Fitting a minibinder to a bacterial transcriptional regulatory protein

The site posed a problem of mixed chemistry. Hydrophobic side chains from a helix and a neighbouring loop lay among charged groups, hydroxyls and exposed backbone. Covering greasy surface is generally favorable, but a polar group stripped of its water needs a new partner, and a binder here had to meet both demands.

The target was a transcriptional regulatory protein from Pseudomonadota: MAISVLVVEDERNIGESLRFLMNRQGYDVRLAHDGREALDLLEAGTVPDLLLLDIMMPGCDGFAVARAVRANPALDKVRIVMLTAKGKDVDRRKGLDLGVDDYILKPFSTRDVVARVRALLEPEPAAHSASA

The starting design was a helical minibinder of 93 residues: SKELRESLKYYDEKMAKMGPEARTAYLNLVLWNLKILMAAYTTPEEMERILSNPEYFKELMSMMFAYMTLPGEAAERVMKALKEHIKKLKRAL

This is the structural model for those sequences.
Amino acid sequence: MAISVLVVEDERNIGESLRFLMNRQGYDVRLAHDGREALDLLEAGTVPDLLLLDIMMPGCDGFAVARAVRANPALDKVRIVMLTAKGKDVDRRKGLDLGVDDYILKPFSTRDVVARVRALLEPEPAAHSASA
Amino acid sequence: SKELRESLKYYDEKMAKMGPEARTAYLNLVLWNLKILMAAYTTPEEMERILSNPEYFKELMSMMFAYMTLPGEAAERVMKALKEHIKKLKRAL
């Protein structure tokens, strides 16, 4: 079964671009355009291997999504990566308290995002090229 | 600058090899990240003026793309040069 990623991003073209980036890694990717849509998918039984969350969404921030995931035992293995603005140390501390697996600062390298997502989803050492 | 010239060449070479879907995906992410970076140095009005200039737009997009796709040390050199280039373009307004 393919590794699955749920991308949560309110800007449609950015969400599609993040999906493309993750699809290139061989992952099955779904999009949610806000936190409510993400929660609805999770509550309906969608269990991704990783959530990629943009925390700058109006109405339902990524911390609310992360909190809901961590409160649900059926989702306790879901990895959570947040995309965050520079200088949000308080937000990072909140995420660590919630058990978020990684934070990636904006502006970000696509090479770095891919590498960090792969590290969480494919932790076993592999003798393969370093290209991302 | 040297980094600007190299970024322009690198951008042209990489874009020539991309299919349309990949090109669109990368350019969307490049522009998004570029605007986040520029917000640290410009007002919204200054950013709009700079990005509406086709030559400036190409230069900044090329450098941001290079930063986002090159490995370690090369990416860091490009980022330093990109920050300086943004400041230069702002002063020229």
């Amino acid at each position: 079964m393919a590794i699955s990623v749920l991308v949560v991003e309110d800007e449609r073209n950015i969400g599609e671009s993040l999906r493309f980036l993750m699809n290139r890694q061989g992952y099955d990717v779904r999009l949610a355009h806000d936190g409510r849509e993400a929660l609805d998918l999770l509550e309906a039984g969608t269990v991704p291997d990783l959530l990629l969350l943009d925390i700058m969404m109006p109405g339902c921030d990524g911390f609310a999504v992360a909190r809901a995931v961590r409160a649900n035992p059926a989702l306790d293995k879901v990895r959570i990566v947040m995309l965050t603005a520079k200088g949000k140390d308080v937000d990072r501390r909140k995420g660590l308290d919630l058990g978020v697996d990684d934070y990636i600062l904006k502006p970000f390298s696509t090479r770095d995002v891919v590498a960090r997502v792969r590290a969480l989803l494919e932790p076993e050492p592999a003798a393969h090229s370093a290209s991302a | 600058s040297k980094e600007l010239r190299e970024s322009l060449k690198y951008y042209d070479e990489k874009m020539a090899k991309m299919g349309p879907e990949a090109r669109t995906a990368y350019l969307n992410l490049v522009l998004w990240n570029l605007k986040i970076l520029m917000a640290a140095y410009t007002t919204p009005e200054e950013m709009e003026r700079i990005l509406s200039n086709p030559e400036y737009f190409k230069e900044l997009m090329s450098m941001m793309f290079a930063y986002m796709t090159l490995p370690g040390e090369a990416a860091e050199r490009v980022m330093k040069a990109l920050k300086e280039h943004i400041k230069k373009l702002k002063r020229a307004l």

Every structure and outcome here was predicted, and none came from a binding measurement.

At the start, the binder's helix 2 supplied most of the interface. Its E21, A22, A25, Y26, N28 and L29 lay along the target helix running from N13 to R24, while its W32, N33, I36 and L37 met the target loop from K106 to F108. From helix 4, binder M68 made backbone hydrogen bonds to target S109 and T110. Each trial edited the best variant so far, called the working design, and was compared with it.

Trial 1 combined A40→R + L70→E and gave a predicted gain. On helix 2, A40 had made no lasting contact, whereas the long arginine reached the backbone of target K106 and donated a hydrogen bond. Loop position 70 only grazed target R111, as either leucine or glutamate. The new bond was a plausible source of the gain, though an acid near the target's arginine might also have helped. Both edits entered the working design.

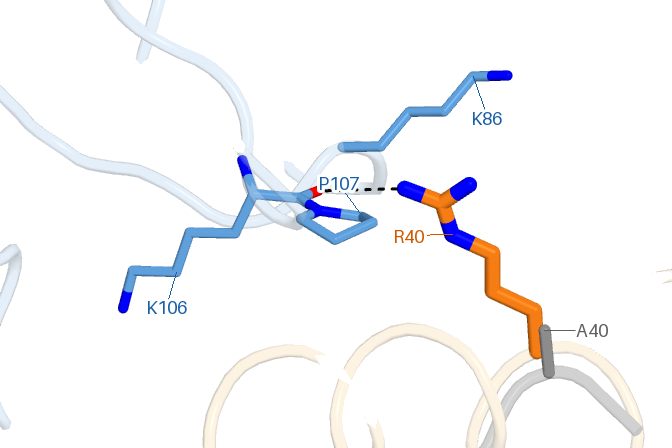
A40→R near target K86, K106 and P107, with the old side chain gray, the new one orange and target residues blue. In every panel, a dashed line is a polar contact in that particular model; some don't hold up in repeat predictions, and the text doesn't count them.

Trial 2, R40→Y, produced a predicted loss. The hydrogen bond to the backbone of target K106 disappeared, and the tyrosine merely brushed target A85. A rigid ring apparently could not place a donor where the flexible arginine had, so R40 stayed.

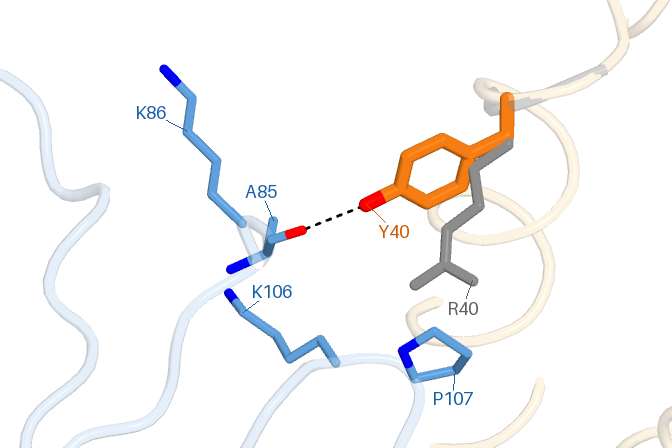
R40→Y beside target A85, K86, K106 and P107.

In trial 3, E55→K + A92→Q left the prediction essentially unchanged. These positions, on helices 4 and 5, did not engage the target before or after, which probably explained why even a charge reversal was tolerated. Neither edit was kept.

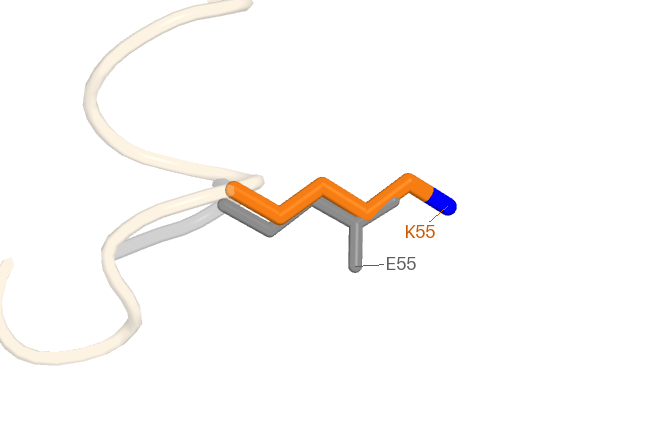
E55→K, with no target residue near enough to draw.

Trial 4 made the edit A25→L, and the predicted loss was large. The alanine on helix 2 had nestled against target S17 and F20, with its backbone hydrogen-bonded to S17. Leucine retained those contacts and reached target E16, but binder E21 came away from target F20. The bulkier side chain probably crowded a spot where the two helices needed to sit close, and alanine was retained.

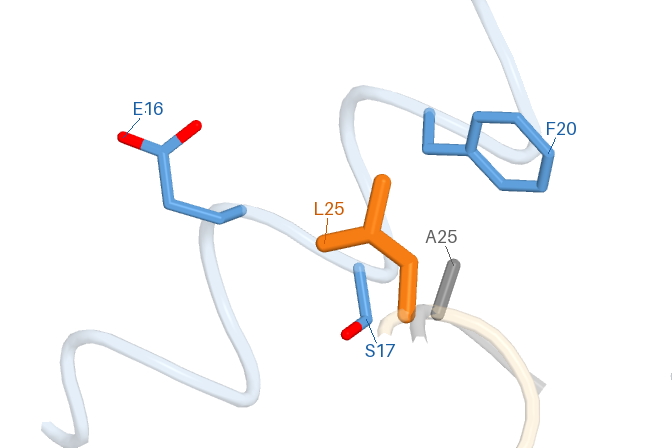
A25→L among target E16, S17 and F20.

Trial 5 paired N28→L + L29→V on helix 2, for a large predicted loss. N28 had rested against target N13 and hydrogen-bonded to target S17, while leucine, with no polar group on its side chain, only skimmed that surface. The shorter V29 touched target S17 and L21 but no longer L18. Contacts also shifted as far away as helix 4, suggesting that the binder had settled differently. Either edit could have been responsible, and both were dropped.

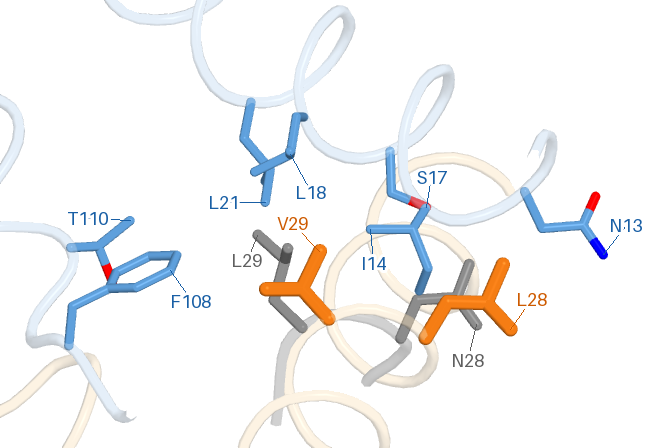
N28→L + L29→V with target residues including N13, S17, L18 and L21.

With L29→A + N33→E, trial 6 brought a large predicted loss. The variant could not be placed reliably on the target, so its contacts were unknown. In the working design, L29 covered target S17 and L18, and N33 lay against target P107 while hydrogen-bonding to the backbone of target F108. Alanine might have left a cavity, and glutamate might have buried an unpaired charge. The pair was discarded.

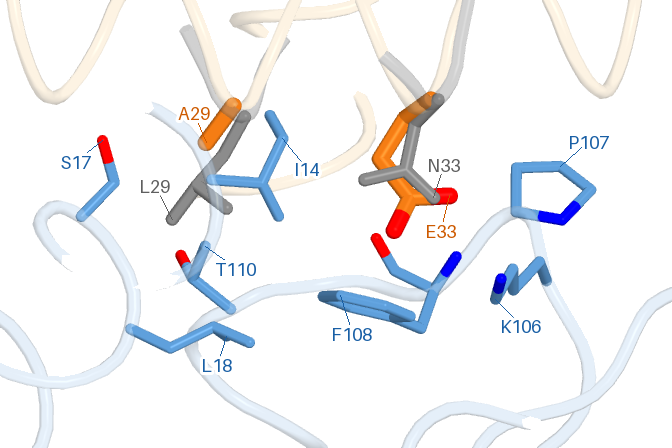
L29→A + N33→E, with the variant laid onto the earlier design's pose, near target S17, L18, P107 and F108.

Trial 7 introduced W32→Y + M64→W and came out about level with the working design. Tyrosine kept the tryptophan's contacts with target I14, K106 and F108 and added hydrogen bonds to target D54 and K106. On helix 4, W64 settled against target P107, which methionine had hardly reached. However, binder L37 lost touch with that proline, and binder M68 lost its backbone hydrogen bonds to target T110. New and lost contacts may have cancelled, and the pair was not adopted.

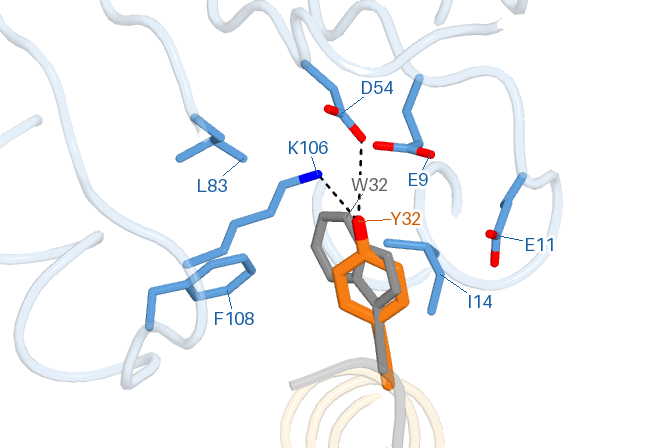
W32→Y with target residues including I14, D54, K106 and F108.

Trial 8, N33→M, made no appreciable predicted difference. Methionine gave up the hydrogen bond to the backbone of target F108 and instead lay along target K106, P107 and F108. Broader nonpolar contact seemed to compensate for the missing bond. The working design kept N33.

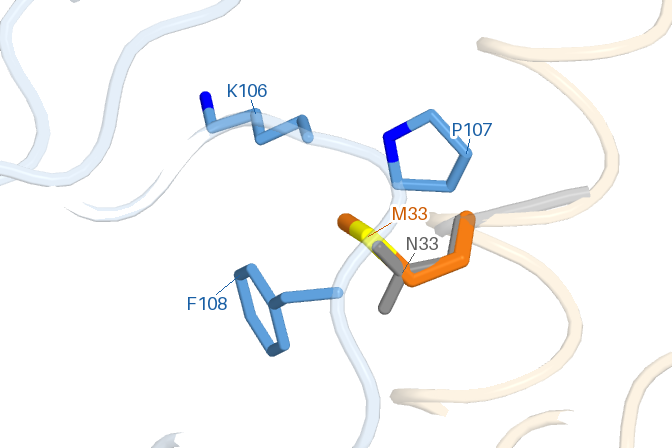
N33→M alongside target K106, P107 and F108.

In trial 9, Y67→L + E70→D led to a large predicted loss. Y67, on helix 4, had lightly touched target P107, F108 and S109, and E70 had grazed target R111. Neither shorter replacement stayed in contact. Such faint contacts did not readily explain so large an effect. Both edits were set aside.

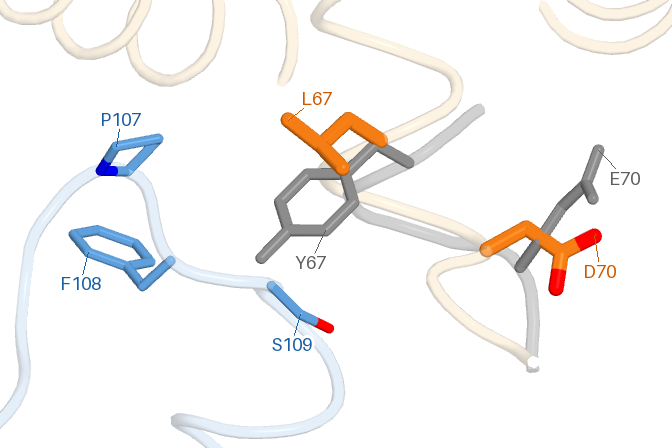
Y67→L + E70→D near target P107, F108 and S109.

Trial 10 applied W32→Y alone and yielded a predicted gain. Tryptophan had pressed against target I14, D54, K106 and F108 without hydrogen-bonding to them. Tyrosine still offered a ring to the target's I14, K106 and F108, and it formed hydrogen bonds with D54 and K106. A hydroxyl can both donate and accept, which likely suited a pocket holding an acid and an amine. The result also implied that M64→W had offset this benefit in trial 7. Y32 joined R40 and E70 in the working design.

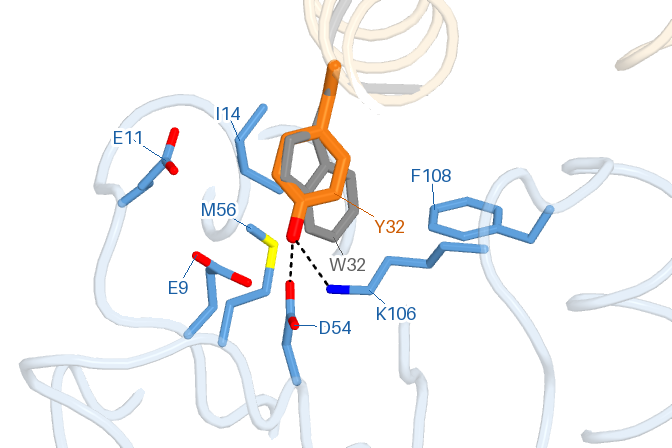
W32→Y amid target E9, E11, I14, D54, M56, K106 and F108.

Trial 11 tested Y32→L, and a predicted loss followed. Leucine touched only target I14, giving up both hydrogen bonds and the contacts with target K106 and F108. Binder N28 also drew away from target N13. A hydrophobic side chain without the ring's reach or a polar tip appeared insufficient here, so tyrosine remained.

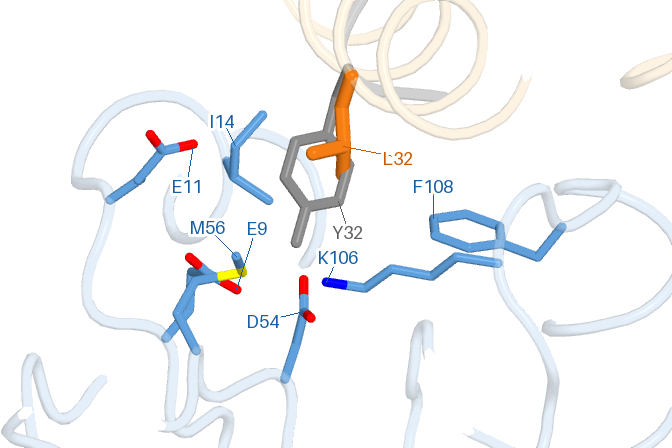
Y32→L with target residues including I14, D54, K106 and F108.

Trial 12, N28→T + Y32→I, incurred a large predicted loss. Threonine lay against target N13, I14 and S17 but, despite its hydroxyl, did not reproduce the asparagine's hydrogen bond to S17. Isoleucine, like leucine, reached only target I14. Losing polar anchors on successive helical turns was a likely cause, and both replacements were also beta-branched, a shape that helices tend to disfavor. Neither was carried forward.

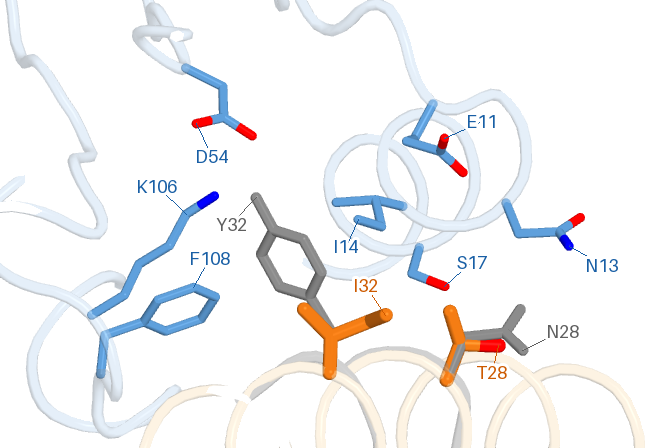
N28→T + Y32→I near target N13, I14, S17, D54 and K106.

For trial 13 the edits were I36→W + M68→Y, and the result was a large predicted loss. On helix 2, I36 had touched target K106, and tryptophan extended that contact to target M56, A85 and P107. Y68 leaned on target F108 and S109, but the backbone hydrogen bonds from position 68 to target S109, T110 and R111 were gone. One or both larger rings may have pushed helix 4 out of alignment with that stretch. The working design stood.

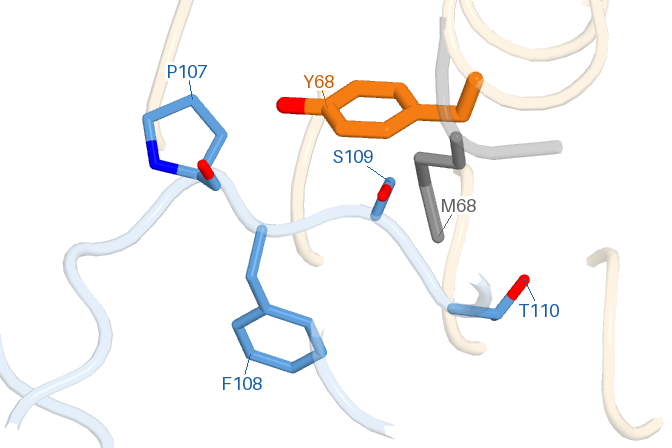
M68→Y beside target P107, F108, S109 and T110.

Trial 14, T24→Q, was predicted to be neutral. Both side chains sat at the margin of the helix 2 interface, scarcely reaching target S17. Binder N28 lost its contact with target N13 at no evident cost, suggesting that this contact mattered little. The edit was not kept.

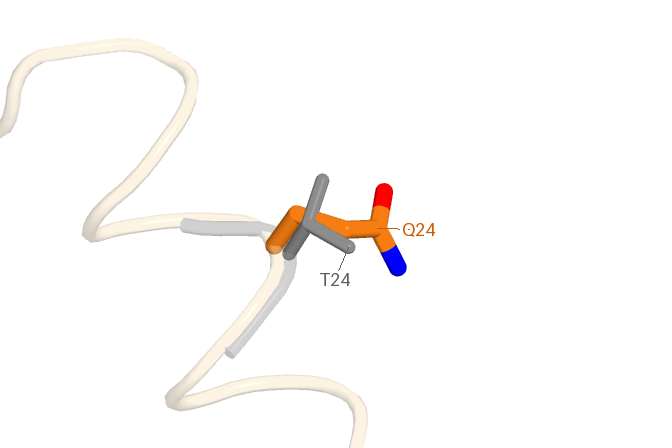
T24→Q, with no target residue within drawing distance.

Trial 15 joined E21→V + I36→S and registered a predicted loss. Valine still rested on target F20, as glutamate had. The small, polar serine made only glancing contact with target K106 and P107, and binder T69 lost a backbone hydrogen bond to target R111. Reduced cover for the lysine's hydrocarbon stem was one possible cause, although the edits were not separated. Both were left behind.

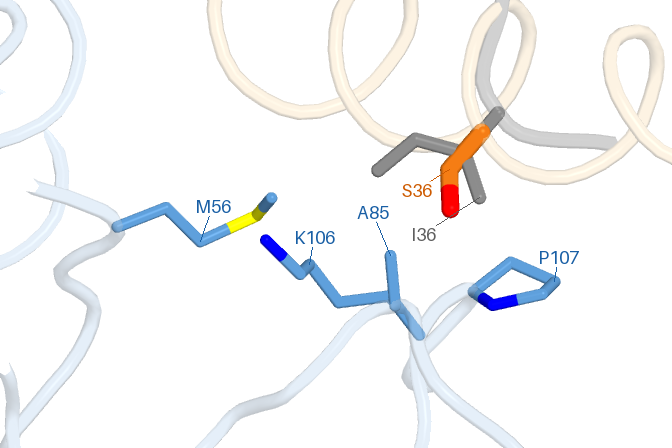
I36→S near target M56, A85, K106 and P107.

In trial 16, Y32→F + N33→F caused a large predicted loss. No dependable model of the complex emerged, leaving only the old contacts to reason from. Phenylalanine side chains could supply neither the hydrogen bonds from Y32 to target D54 and K106 nor the one from N33 to the backbone of target F108. Since methionine had done without the latter bond, the missing hydroxyl at 32 or a rigid ring at 33 seemed likelier causes. The pair was rejected.

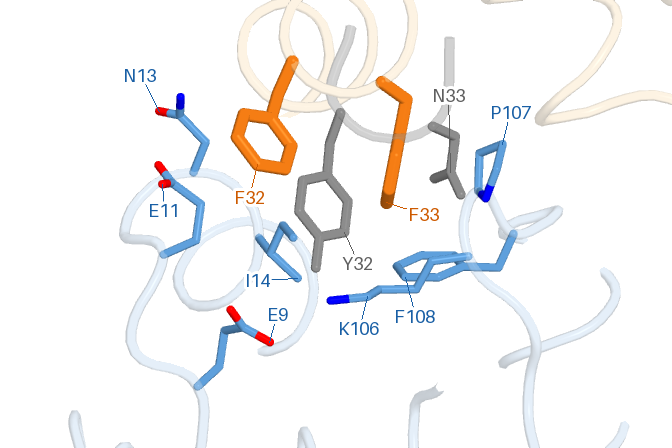
Y32→F + N33→F with target residues including I14, K106, P107 and F108.

Trial 17 took E70→D by itself, with no real change in the prediction. The shorter acid lost the marginal contact with target R111, apparently without consequence. This pointed to Y67→L as the main source of the loss in trial 9, although that trial had been run with W32 still present. E70 stayed.

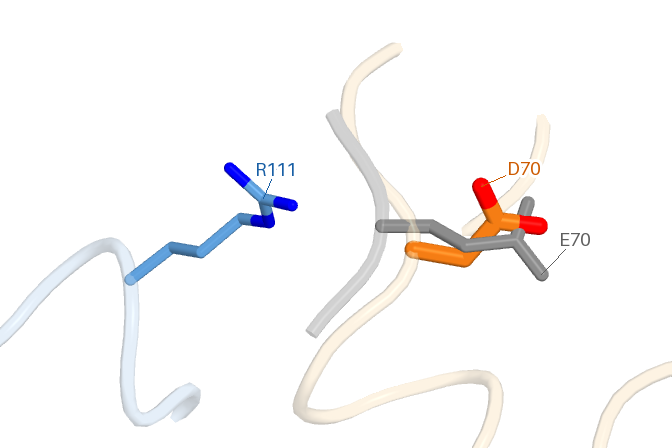
E70→D near target R111.

Trial 18, Y67→H, gave a large predicted loss. In the working design the tyrosine lay against target S109, whereas the smaller, more polar histidine held no persistent contact. Binder M68 also ceased to pack against that serine, and a new salt bridge between binder K35 and target E11 did not rescue the variant. Together with trial 9, this suggested that the larger ring helped to seat helix 4. Y67 was retained.

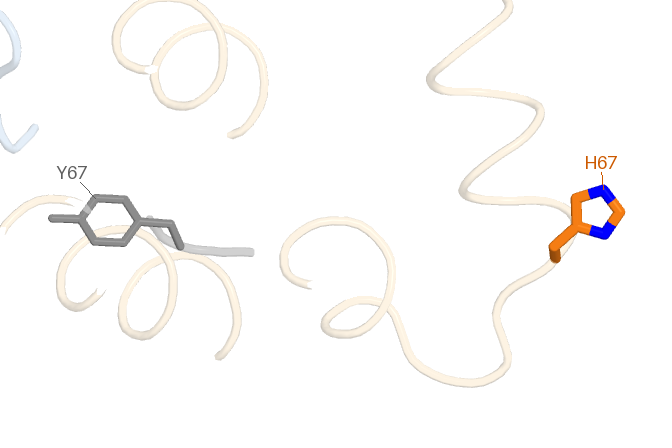
Y67→H, with the old binder laid onto the new pose and no target residue close enough to draw.

Trial 19 combined Y26→E + Y32→L, at a large predicted loss. Y26 had hydrogen-bonded to target R24 and rested against target T110. Glutamate bonded to T110 instead and, despite its charge, formed no salt bridge with R24. L32 again reached only target I14, and binder N28, L37 and Y67 all shed contacts. The loss exceeded that of Y32→L alone, so Y26→E probably added a cost of its own. Neither edit was kept.

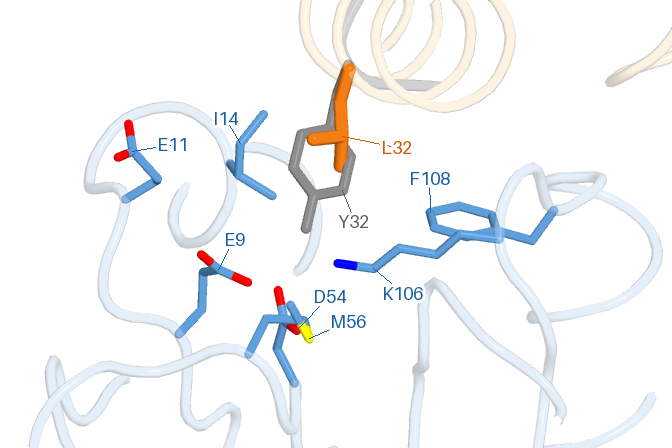
Y32→L amid target E9, E11, I14, D54, M56, K106 and F108.

The best design overall was that of trial 10, which carried W32→Y + A40→R + L70→E and showed a large predicted gain over the start, with a confidently modelled interface.

Its sequence was: SKELRESLKYYDEKMAKMGPEARTAYLNLVLYNLKILMARYTTPEEMERILSNPEYFKELMSMMFAYMTEPGEAAERVMKALKEHIKKLKRAL

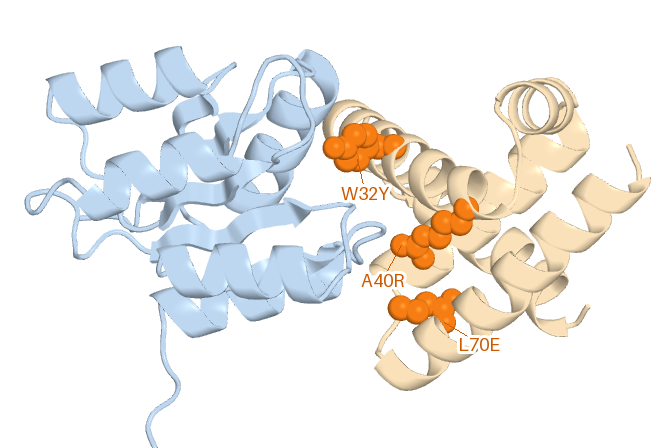
The whole final complex, with the target pale blue, the binder pale orange and the side chains that differ from the start as orange spheres.

Against this target, the predictions favored a close-fitting helix 2 with well-placed hydrogen bonds. Binder position 32 did best with tyrosine, its ring against target I14 and F108 and its hydroxyl paired with target D54 and K106. Position 40 favored arginine, able to reach the backbone of target K106, and position 25 favored a small side chain. Paired edits gave less direct support for an aromatic Y26, a hydrogen-bonding N28 and aliphatic L29 and I36, while position 33 accepted asparagine or methionine. On helix 4, the predictions favored Y67 and, less directly, M68, with its backbone bonded to target S109 through R111. Positions 24, 55, 70 and 92 tolerated the substitutions that were tried away from other interface edits. The changes to avoid were added bulk at 25, aliphatic residues at 32, smaller side chains at 67, and large rings that bought extra surface while existing backbone hydrogen bonds were lost.